Nanobody variants against a bacterial response regulator domain

The starting nanobody sits against a largely helical face of its target, a bacterial response regulatory domain-containing protein, using all three CDR loops. The structures and effects described here are computed predictions, with no binding measurements behind them.

Target sequence: MTTALIVEDSLTDRNLLTSYLQKAGMTVKTAQSCEEALNIIQQMSLDVVFLDVVLPGQSGFEFCRDLKTNEDTRAIPIIICSTKDTEADKLWGSMLGADAYLTKPVDQQLLTQTVEQLIP

Starting nanobody: EVQLLESGGGEVQPGGSLRLSCAASGFTFSKYIMSWYRQAPGKQREWVSIINDLGKIKYAESVKGRFTISRDNAKNTLYLQMSSLRAEDTAVYYCARYELDGDSPDDEISIYWGQGTLVTVKP

In silico complex, binder last:
């Protein structure tokens, strides 16, 4: 059973991603902040993290960097999901270690393809 | 005060080489993602290459295989080794610092620009 964590403070966006991932056969956990996400990451094994950039408190970009520089969490695939879609935003995400970048509104087919590529 | 001071530009024949340097001060250089951009006459500024604090590197397709970005954290210096230069590489080259510290939910990527150094590839 594949478990995904969604880190997103928008109820609408959280519900949409949850629906897509559940239809793809995944178990979904949610967090509304990086702090809540970290607690979940420390308590259970996750196969992928979907991470919004704009979050209360710590930014998603900074959180991605933290997870990828810590040997305990660096192996977890991270997909950034964000309305930020400039070349600089995507380069930034890649340089912080993100495994993929999906712009909002998230396309269900592209999301499924991305997950299949990162989690065989 | 944050400063990025580019040097090493000049005139070169096609096929020649130049090494650009960017001396950084006023911040902890080793913690920042650094990049090179360039702006040719009459064109918009375009990304050339980027290097993060752990040494991961990316290049624009137009310069891949010809340019090499590197950093020396002990000297607070970013480098761009350019080879096989072509007329289309003529531009003002800018050192750029990507902001590492987002301190708001709308964390915006800020770019701090150097003053630029001119590279001219003669016909």
């Amino acid at each position: 059973m594949t478990t995904a964590l969604i880190v997103e403070d928008s109820l609408t966006d959280r519900n949409l991603l949850t629906s897509y991932l559940q239809k793809a056969g995944m178990t979904v956990k949610t967090a509304q902040s990086c702090e809540e996400a970290l607690n979940i990451i420390q308590q259970m094994s996750l196969d992928v993290v979907f991470l919004d950039v704009v979050l209360p408190g710590q930014s998603g970009f900074e959180f991605c960097r933290d997870l990828k520089t810590n040997e305990d969490t660096r192996a977890i695939p991270i997909i950034i999901c964000s309305t930020k879609d400039t070349e600089a935003d995507k380069l930034w995400g890649s340089m912080l270690g993100a495994d993929a970048y999906l712009t909002k509104p998230v396309d269900q087919q592209l999301l499924t393809q991305t997950v299949e590529q990162l989690i065989p | 005060e944050v400063q990025l001071l580019e040097s090493g530009g000049g005139e070169v024949q096609p096929g020649g080489s130049l090494r650009l340097s960017c001396a950084a001060s006023g911040f902890t250089f080793s913690k920042y993602i650094m990049s090179w951009y360039r702006q040719a006459p009459g064109k918009q500024r375009e990304w050339v290459s980027i290097i993060n604090d752990l040494g991961k590197i990316k290049y624009a397709e137009s310069v891949k295989g010809r340019f090499t970005i590197s950093r020396d954290n002990a000297k607070n210096t970013l480098y761009l080794q350019m080879s096989s230069l072509r007329a289309e590489d003529t531009a003002v080259y800018y050192c750029a610092r990507y902001e590492l510290d987002g301190d708001s939910p709308d964390d915006e990527i800020s770019i701090y620009w150097g003053q630029g150094t001119l590279v001219t590839v003669k016909p």

Numbering is sequential along each chain and follows no antibody scheme. The nanobody's Ile33, Trp47, Ile50, Tyr98 and Ile109 cover a hydrophobic patch formed by target Phe61, Leu91, Trp92, Met95 and Leu96, while CDR2 adds polar contacts with target Arg65, Ser94 and the Met95 backbone. Each trial mutates the parent sequence, meaning the best nanobody so far, and is judged against it.

1. Aspartate 53, which forms a salt bridge with target Arg65, is changed to glutamine. The variant is predicted to bind worse and cannot be placed confidently on the target. The likely cause is the loss of the negative charge facing the arginine.

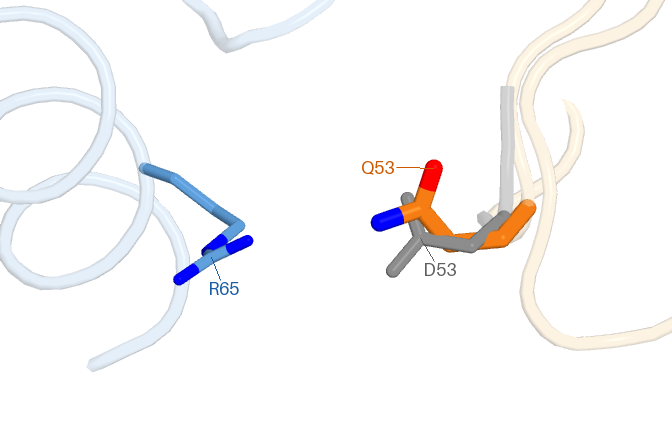
Aspartate 53 to glutamine near target Arg65, with the old side chain gray, the new one orange and the target blue. Each close-up shows one of several predicted models, with close polar atoms joined by dashes; some don't hold up in repeat predictions, and the text doesn't count them.

2. Isoleucine 33 to threonine is paired with leucine 100 to isoleucine. Ile33 lies against target Trp92, Met95 and Leu96, and Leu100 against target Arg65. Predicted affinity is essentially unchanged, and the parent sequence stays. Both new side chains rest on target Trp92 alone, so a gain at one position may offset a loss at the other.

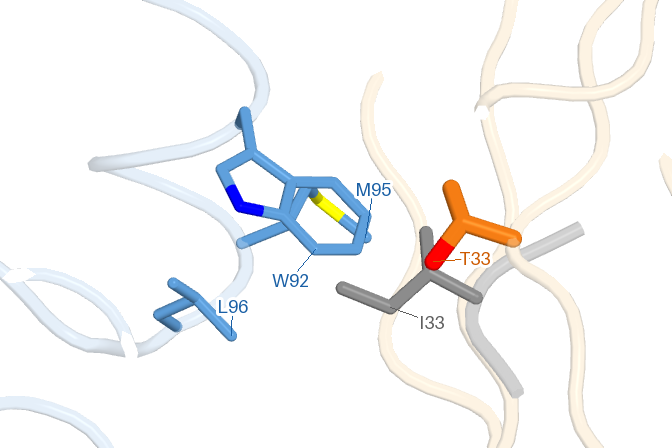
Isoleucine 33 to threonine, with target Trp92, Met95 and Leu96.

3. Asparagine 52 to leucine replaces a residue that touches target Met95 and hydrogen-bonds to its backbone. The predicted effect is strongly negative, and no reliable pose emerges. A site so close to the target's backbone probably needs a small polar group.

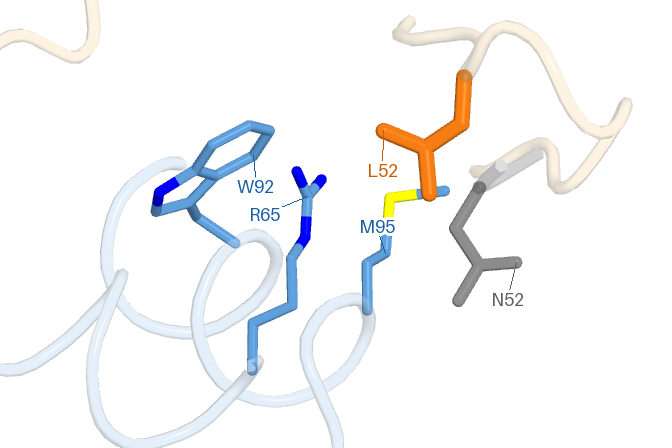
Asparagine 52 to leucine, with target Arg65, Trp92 and Met95.

4. Aspartate 106, which only grazes target Val54 and Lys84, is lengthened to glutamate. The mutation is predicted to be harmless but is not kept. Glu106 just brushes target Lys84, suggesting that this side chain contributes little.

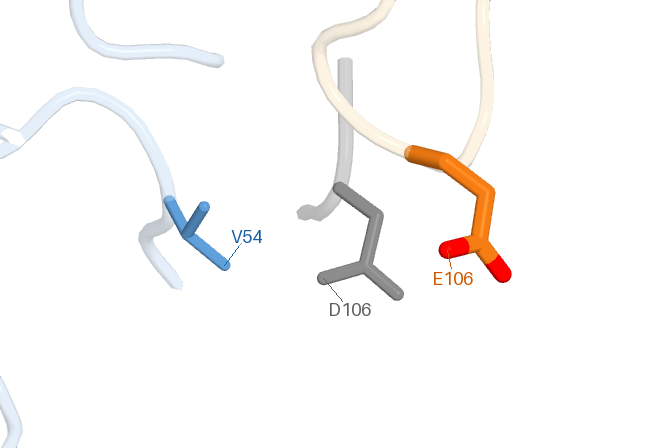
Aspartate 106 to glutamate, near target Val54.

5. Isoleucine 33 to phenylalanine alters the CDR1 contact with target Trp92, Met95 and Leu96. Predicted affinity increases sharply, and Phe33 enters the parent sequence. The ring meets the same residues and probably fills the space between them more fully. Elsewhere, nanobody Tyr98 now reaches target Ala88, and nanobody Asp106 gains a backbone hydrogen bond with target Lys84.

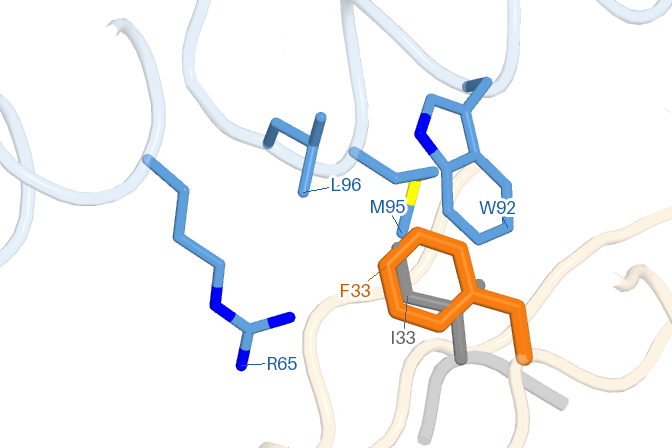
Isoleucine 33 to phenylalanine, with target Arg65, Trp92, Met95 and Leu96.

6. This trial combines isoleucine 51 to leucine with tyrosine 98 to lysine. Ile51 has no consistent target contact, whereas Tyr98 leans on target Ala88 and Trp92. The result is a much poorer predicted binder with no dependable pose. A charge on the hydrophobic patch is the likelier culprit, though the mutations are not tested separately.

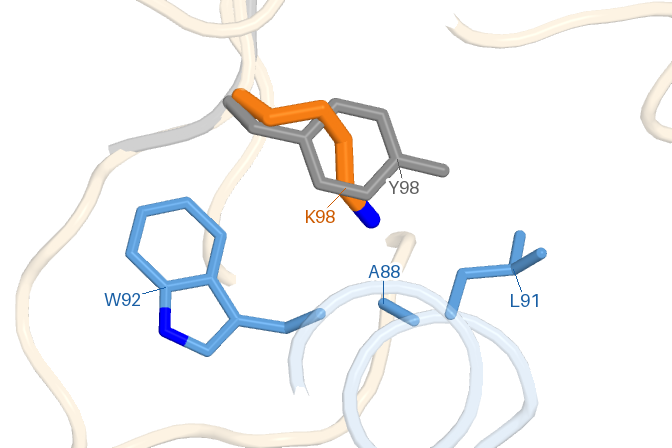
Tyrosine 98 to lysine, overlaid on the parent's pose, with target Ala88, Leu91 and Trp92.

7. Tyrosine 98 to phenylalanine removes the hydroxyl from the CDR3 ring lying against target Ala88 and Trp92. This is predicted to be helpful and is carried forward. Phe98 keeps those contacts and adds target Leu91, presumably because a wholly nonpolar ring settles better on this surface.

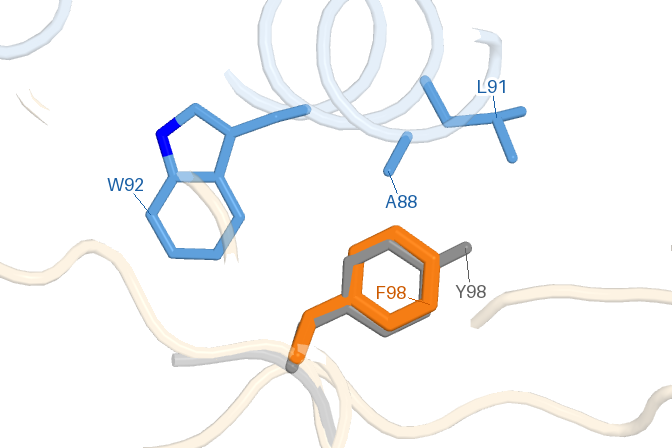
Tyrosine 98 to phenylalanine, with target Ala88, Leu91 and Trp92.

8. Phenylalanine 98 to valine comes with isoleucine 109 to phenylalanine. Both old residues touch target Ala88 and Trp92, with Phe98 also on target Leu91 and Ile109 on target Asp89. Predicted affinity decreases steeply, and the placement becomes uncertain. Shrinking one side chain while enlarging the other may spoil their shared fit, although either change alone could be responsible.

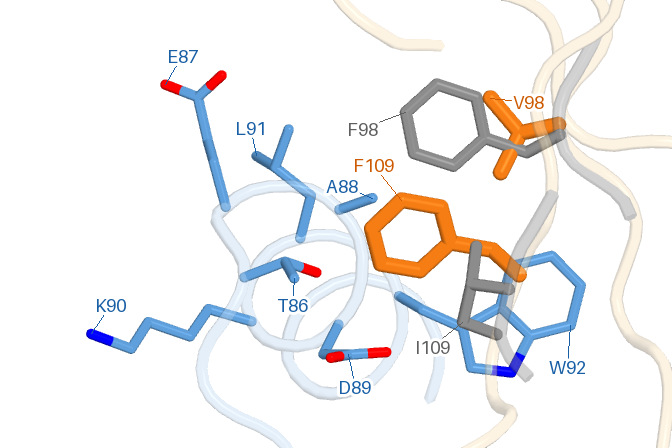
Phenylalanine 98 to valine and isoleucine 109 to phenylalanine, overlaid on the parent's pose, along target Thr86 to Trp92.

9. Leucine 54, resting on target Arg65 from CDR2, is changed to tyrosine. The predicted effect is negative. Tyr54 rests on the same arginine, so the contacts do not explain the loss.

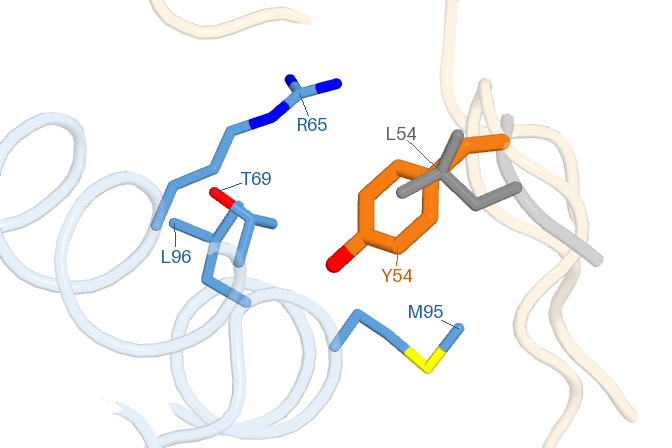
Leucine 54 to tyrosine, with target Arg65, Thr69, Met95 and Leu96.

10. Isoleucine 50 to leucine moves the branch point of a side chain touching target Leu91 and Met95. The variant is a poorer predicted binder. Its partners are unchanged, so any explanation probably lies in finer details of shape.

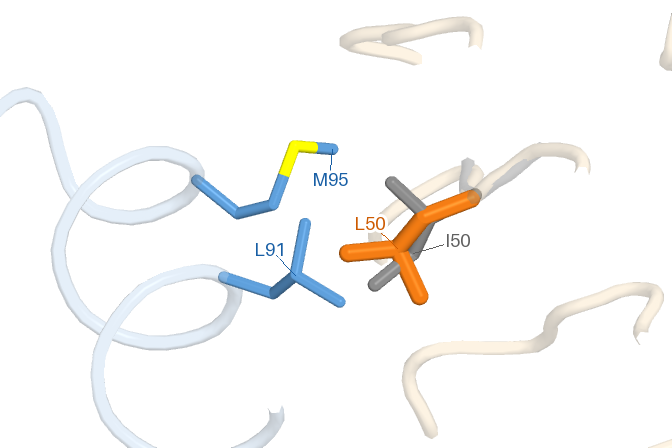
Isoleucine 50 to leucine, beside target Leu91 and Met95.

11. Leucine 100 to glutamate is combined with isoleucine 109 to valine. In this parent sequence, Leu100 touches target Phe61 and Trp92, and Ile109 touches target Ala88, Asp89 and Trp92. The pair is predicted to be harmful. Those contacts persist, Glu100 hydrogen-bonds to target Ser59, and nanobody Asp106 settles against target Lys84. However, nanobody Asp107 loses its bond to that serine, and nanobody Leu54 leaves target Arg65. Either a charge beside aromatic rings or the smaller valine could be at fault.

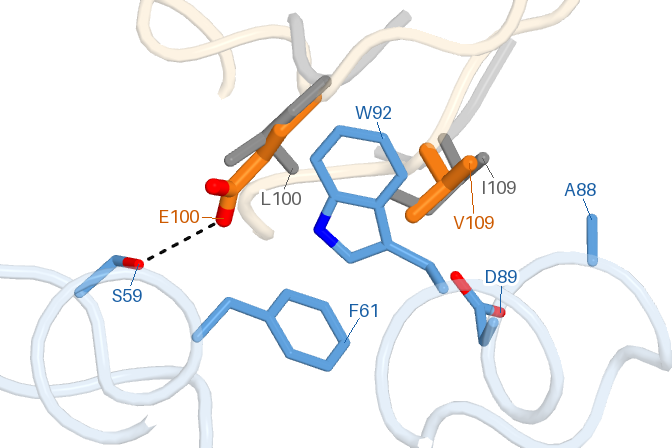
Leucine 100 to glutamate and isoleucine 109 to valine, with target Ser59, Phe61, Ala88, Asp89 and Trp92.

12. Asparagine 52 to tryptophan revisits the residue bonded to the backbone of target Met95. The variant is predicted to bind far worse, with no trustworthy pose. The indole is probably too bulky for a site that holds a small amide.

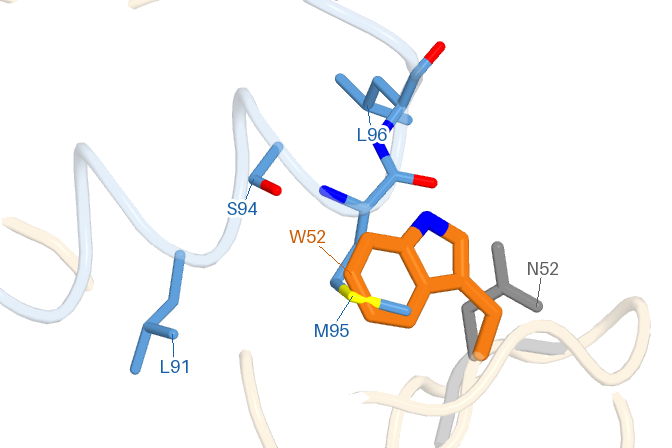
Asparagine 52 to tryptophan, overlaid on the parent's pose, with target Leu91, Ser94, Met95 and Leu96.

13. Aspartate 53, the salt-bridge partner of target Arg65, is changed to leucine. Predicted affinity decreases greatly, and the binding geometry is unresolved. Taken with the glutamine result, this suggests that the carboxylate matters, since leucine offers the arginine neither charge nor hydrogen bonding.

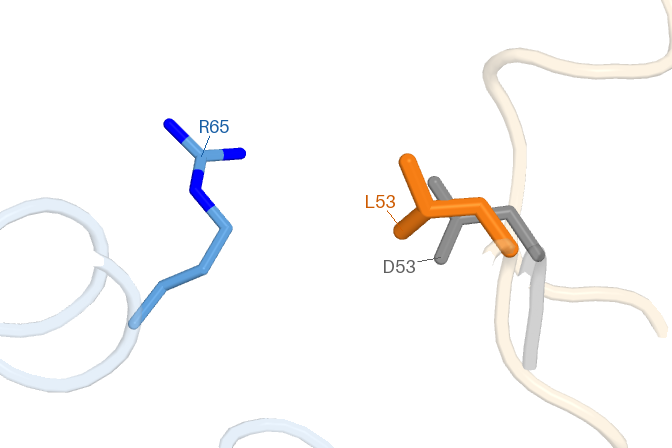
Aspartate 53 to leucine, near target Arg65.

14. Asparagine 52 to valine accompanies aspartate 107 to threonine. Asn52 bonds to the target's Met95 backbone, while Asp107 hydrogen-bonds to target Ser59 and, through its backbone, to target Lys84. Together they are predicted to be very harmful, leaving no convincing pose. Val52 is suspect given the leucine result there, but the threonine's share is unknown.

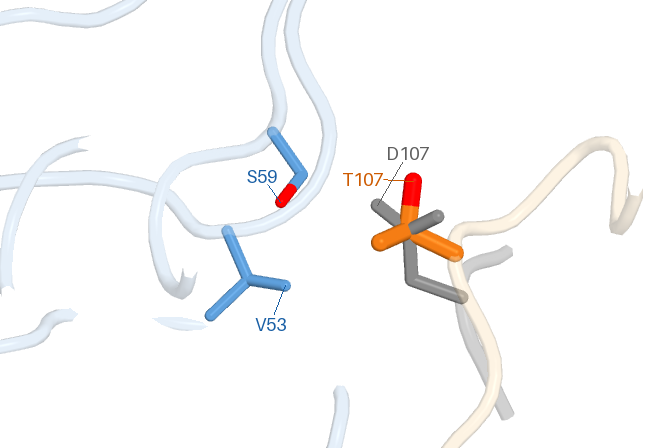
Aspartate 107 to threonine, with target Val53 and Ser59.

15. Leucine 100 to tyrosine and aspartate 107 to tyrosine change the CDR3 contacts with target Phe61 and Trp92, and with target Ser59 and Lys84, respectively. The variant is predicted to bind better and becomes the parent sequence. Tyr100 touches target Phe61, Glu62 and Trp92 and hydrogen-bonds to target Ser59 and Glu62. Tyr107 covers target Val53, Val54 and Ser59 and bonds to the target's Gly57 backbone. The rings appear to widen the interface while satisfying polar groups, though neither can be credited alone.

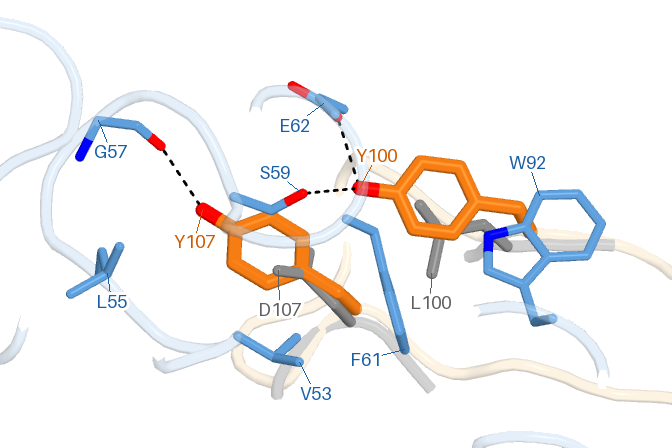
Leucine 100 and aspartate 107 to tyrosine, with target Val53, Gly57, Ser59, Phe61, Glu62 and Trp92.

16. Aspartate 106 to glutamate is tried again, now that this residue's backbone bonds to target Lys84. The predicted effect is neutral, and the aspartate stays. Glu106 makes the same bond, as expected for a main-chain contact.

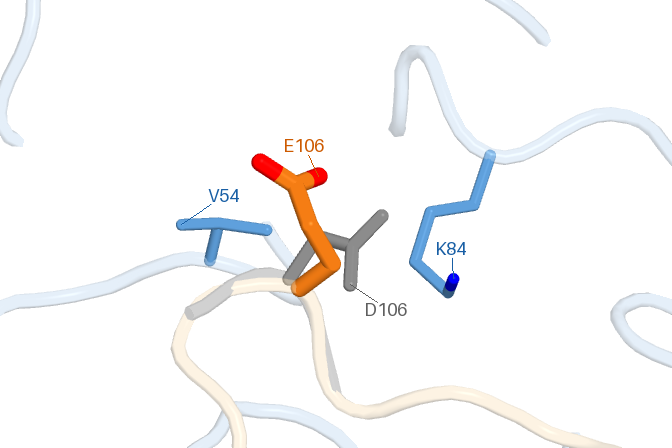
Aspartate 106 to glutamate, with target Val54 and Lys84.

17. Asparagine 52 to aspartate is paired with glycine 102 to arginine. Asn52 bonds to the target's Met95 backbone, and Gly102 scarcely reaches target Glu62. Predicted affinity holds about level, so neither is kept. Asp52 still touches target Met95 but trades its hydrogen bond for a salt bridge with target Arg65, and Arg102 forms one with target Glu62. Nanobody Lys56 shifts its bond from the backbone of target Ser94 to that of Met95. These exchanges may roughly cancel.

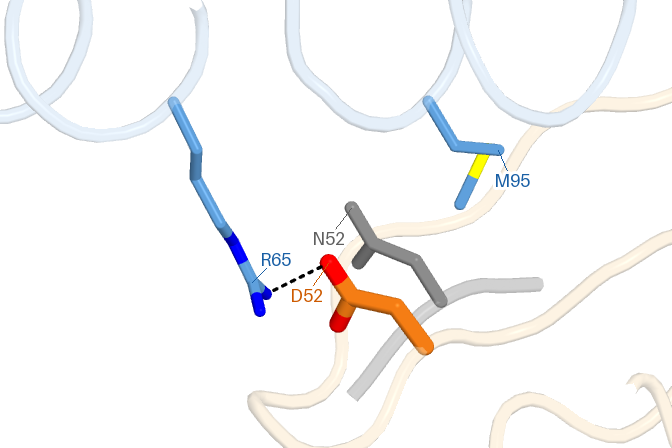
Asparagine 52 to aspartate, with target Arg65 and Met95.

18. Phenylalanine 33, seated on target Trp92, Met95 and Leu96, is changed to serine. The variant is a far poorer predicted binder. Ser33 only skims target Trp92, and the nanobody also loses its Asn52 hydrogen bond and Asp53 salt bridge. The ring therefore seems both to cover the patch and to steady CDR2.

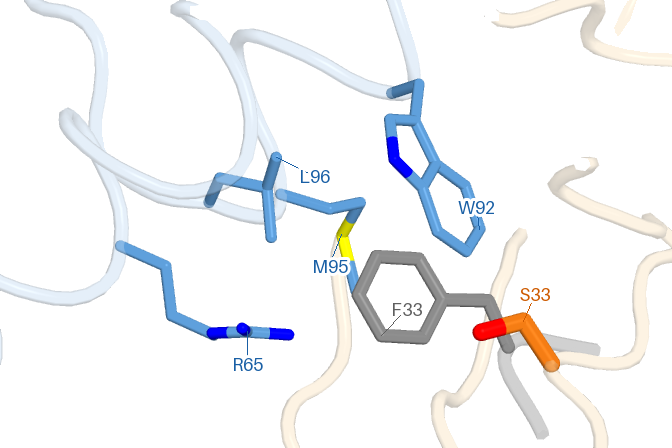
Phenylalanine 33 to serine, with target Arg65, Trp92, Met95 and Leu96.

The best design is that of trial 15, carrying isoleucine 33 to phenylalanine, tyrosine 98 to phenylalanine, leucine 100 to tyrosine and aspartate 107 to tyrosine. It is predicted to bind far better than the start, with a confidently modelled interface.

Final nanobody: EVQLLESGGGEVQPGGSLRLSCAASGFTFSKYFMSWYRQAPGKQREWVSIINDLGKIKYAESVKGRFTISRDNAKNTLYLQMSSLRAEDTAVYYCARFEYDGDSPDYEISIYWGQGTLVTVKP

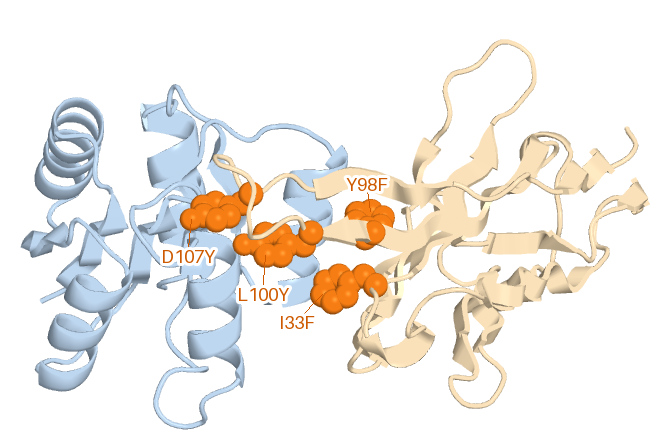
The final complex, with the target pale blue, the nanobody pale orange and side chains that differ from the start as orange spheres.

Against this target, the predictions favor close hydrophobic cover of the helix bearing Leu91, Trp92 and Met95, supplied by phenylalanines at nanobody positions 33 and 98 and isoleucines at 50 and 109. In CDR2 they favor a small polar residue at 52, with Asp53 and Leu54 facing target Arg65. In CDR3, tyrosines at 100 and 107 together extend packing and hydrogen bonding around target Ser59, while 106 accepts either acidic residue. They disfavor serine at 33, bulky or nonpolar residues at 52, loss of the charge at 53, leucine at 50 and tyrosine at 54. On the less certain evidence of paired mutations, they also argue against removing the ring at 98 or placing a charge beside target Trp92.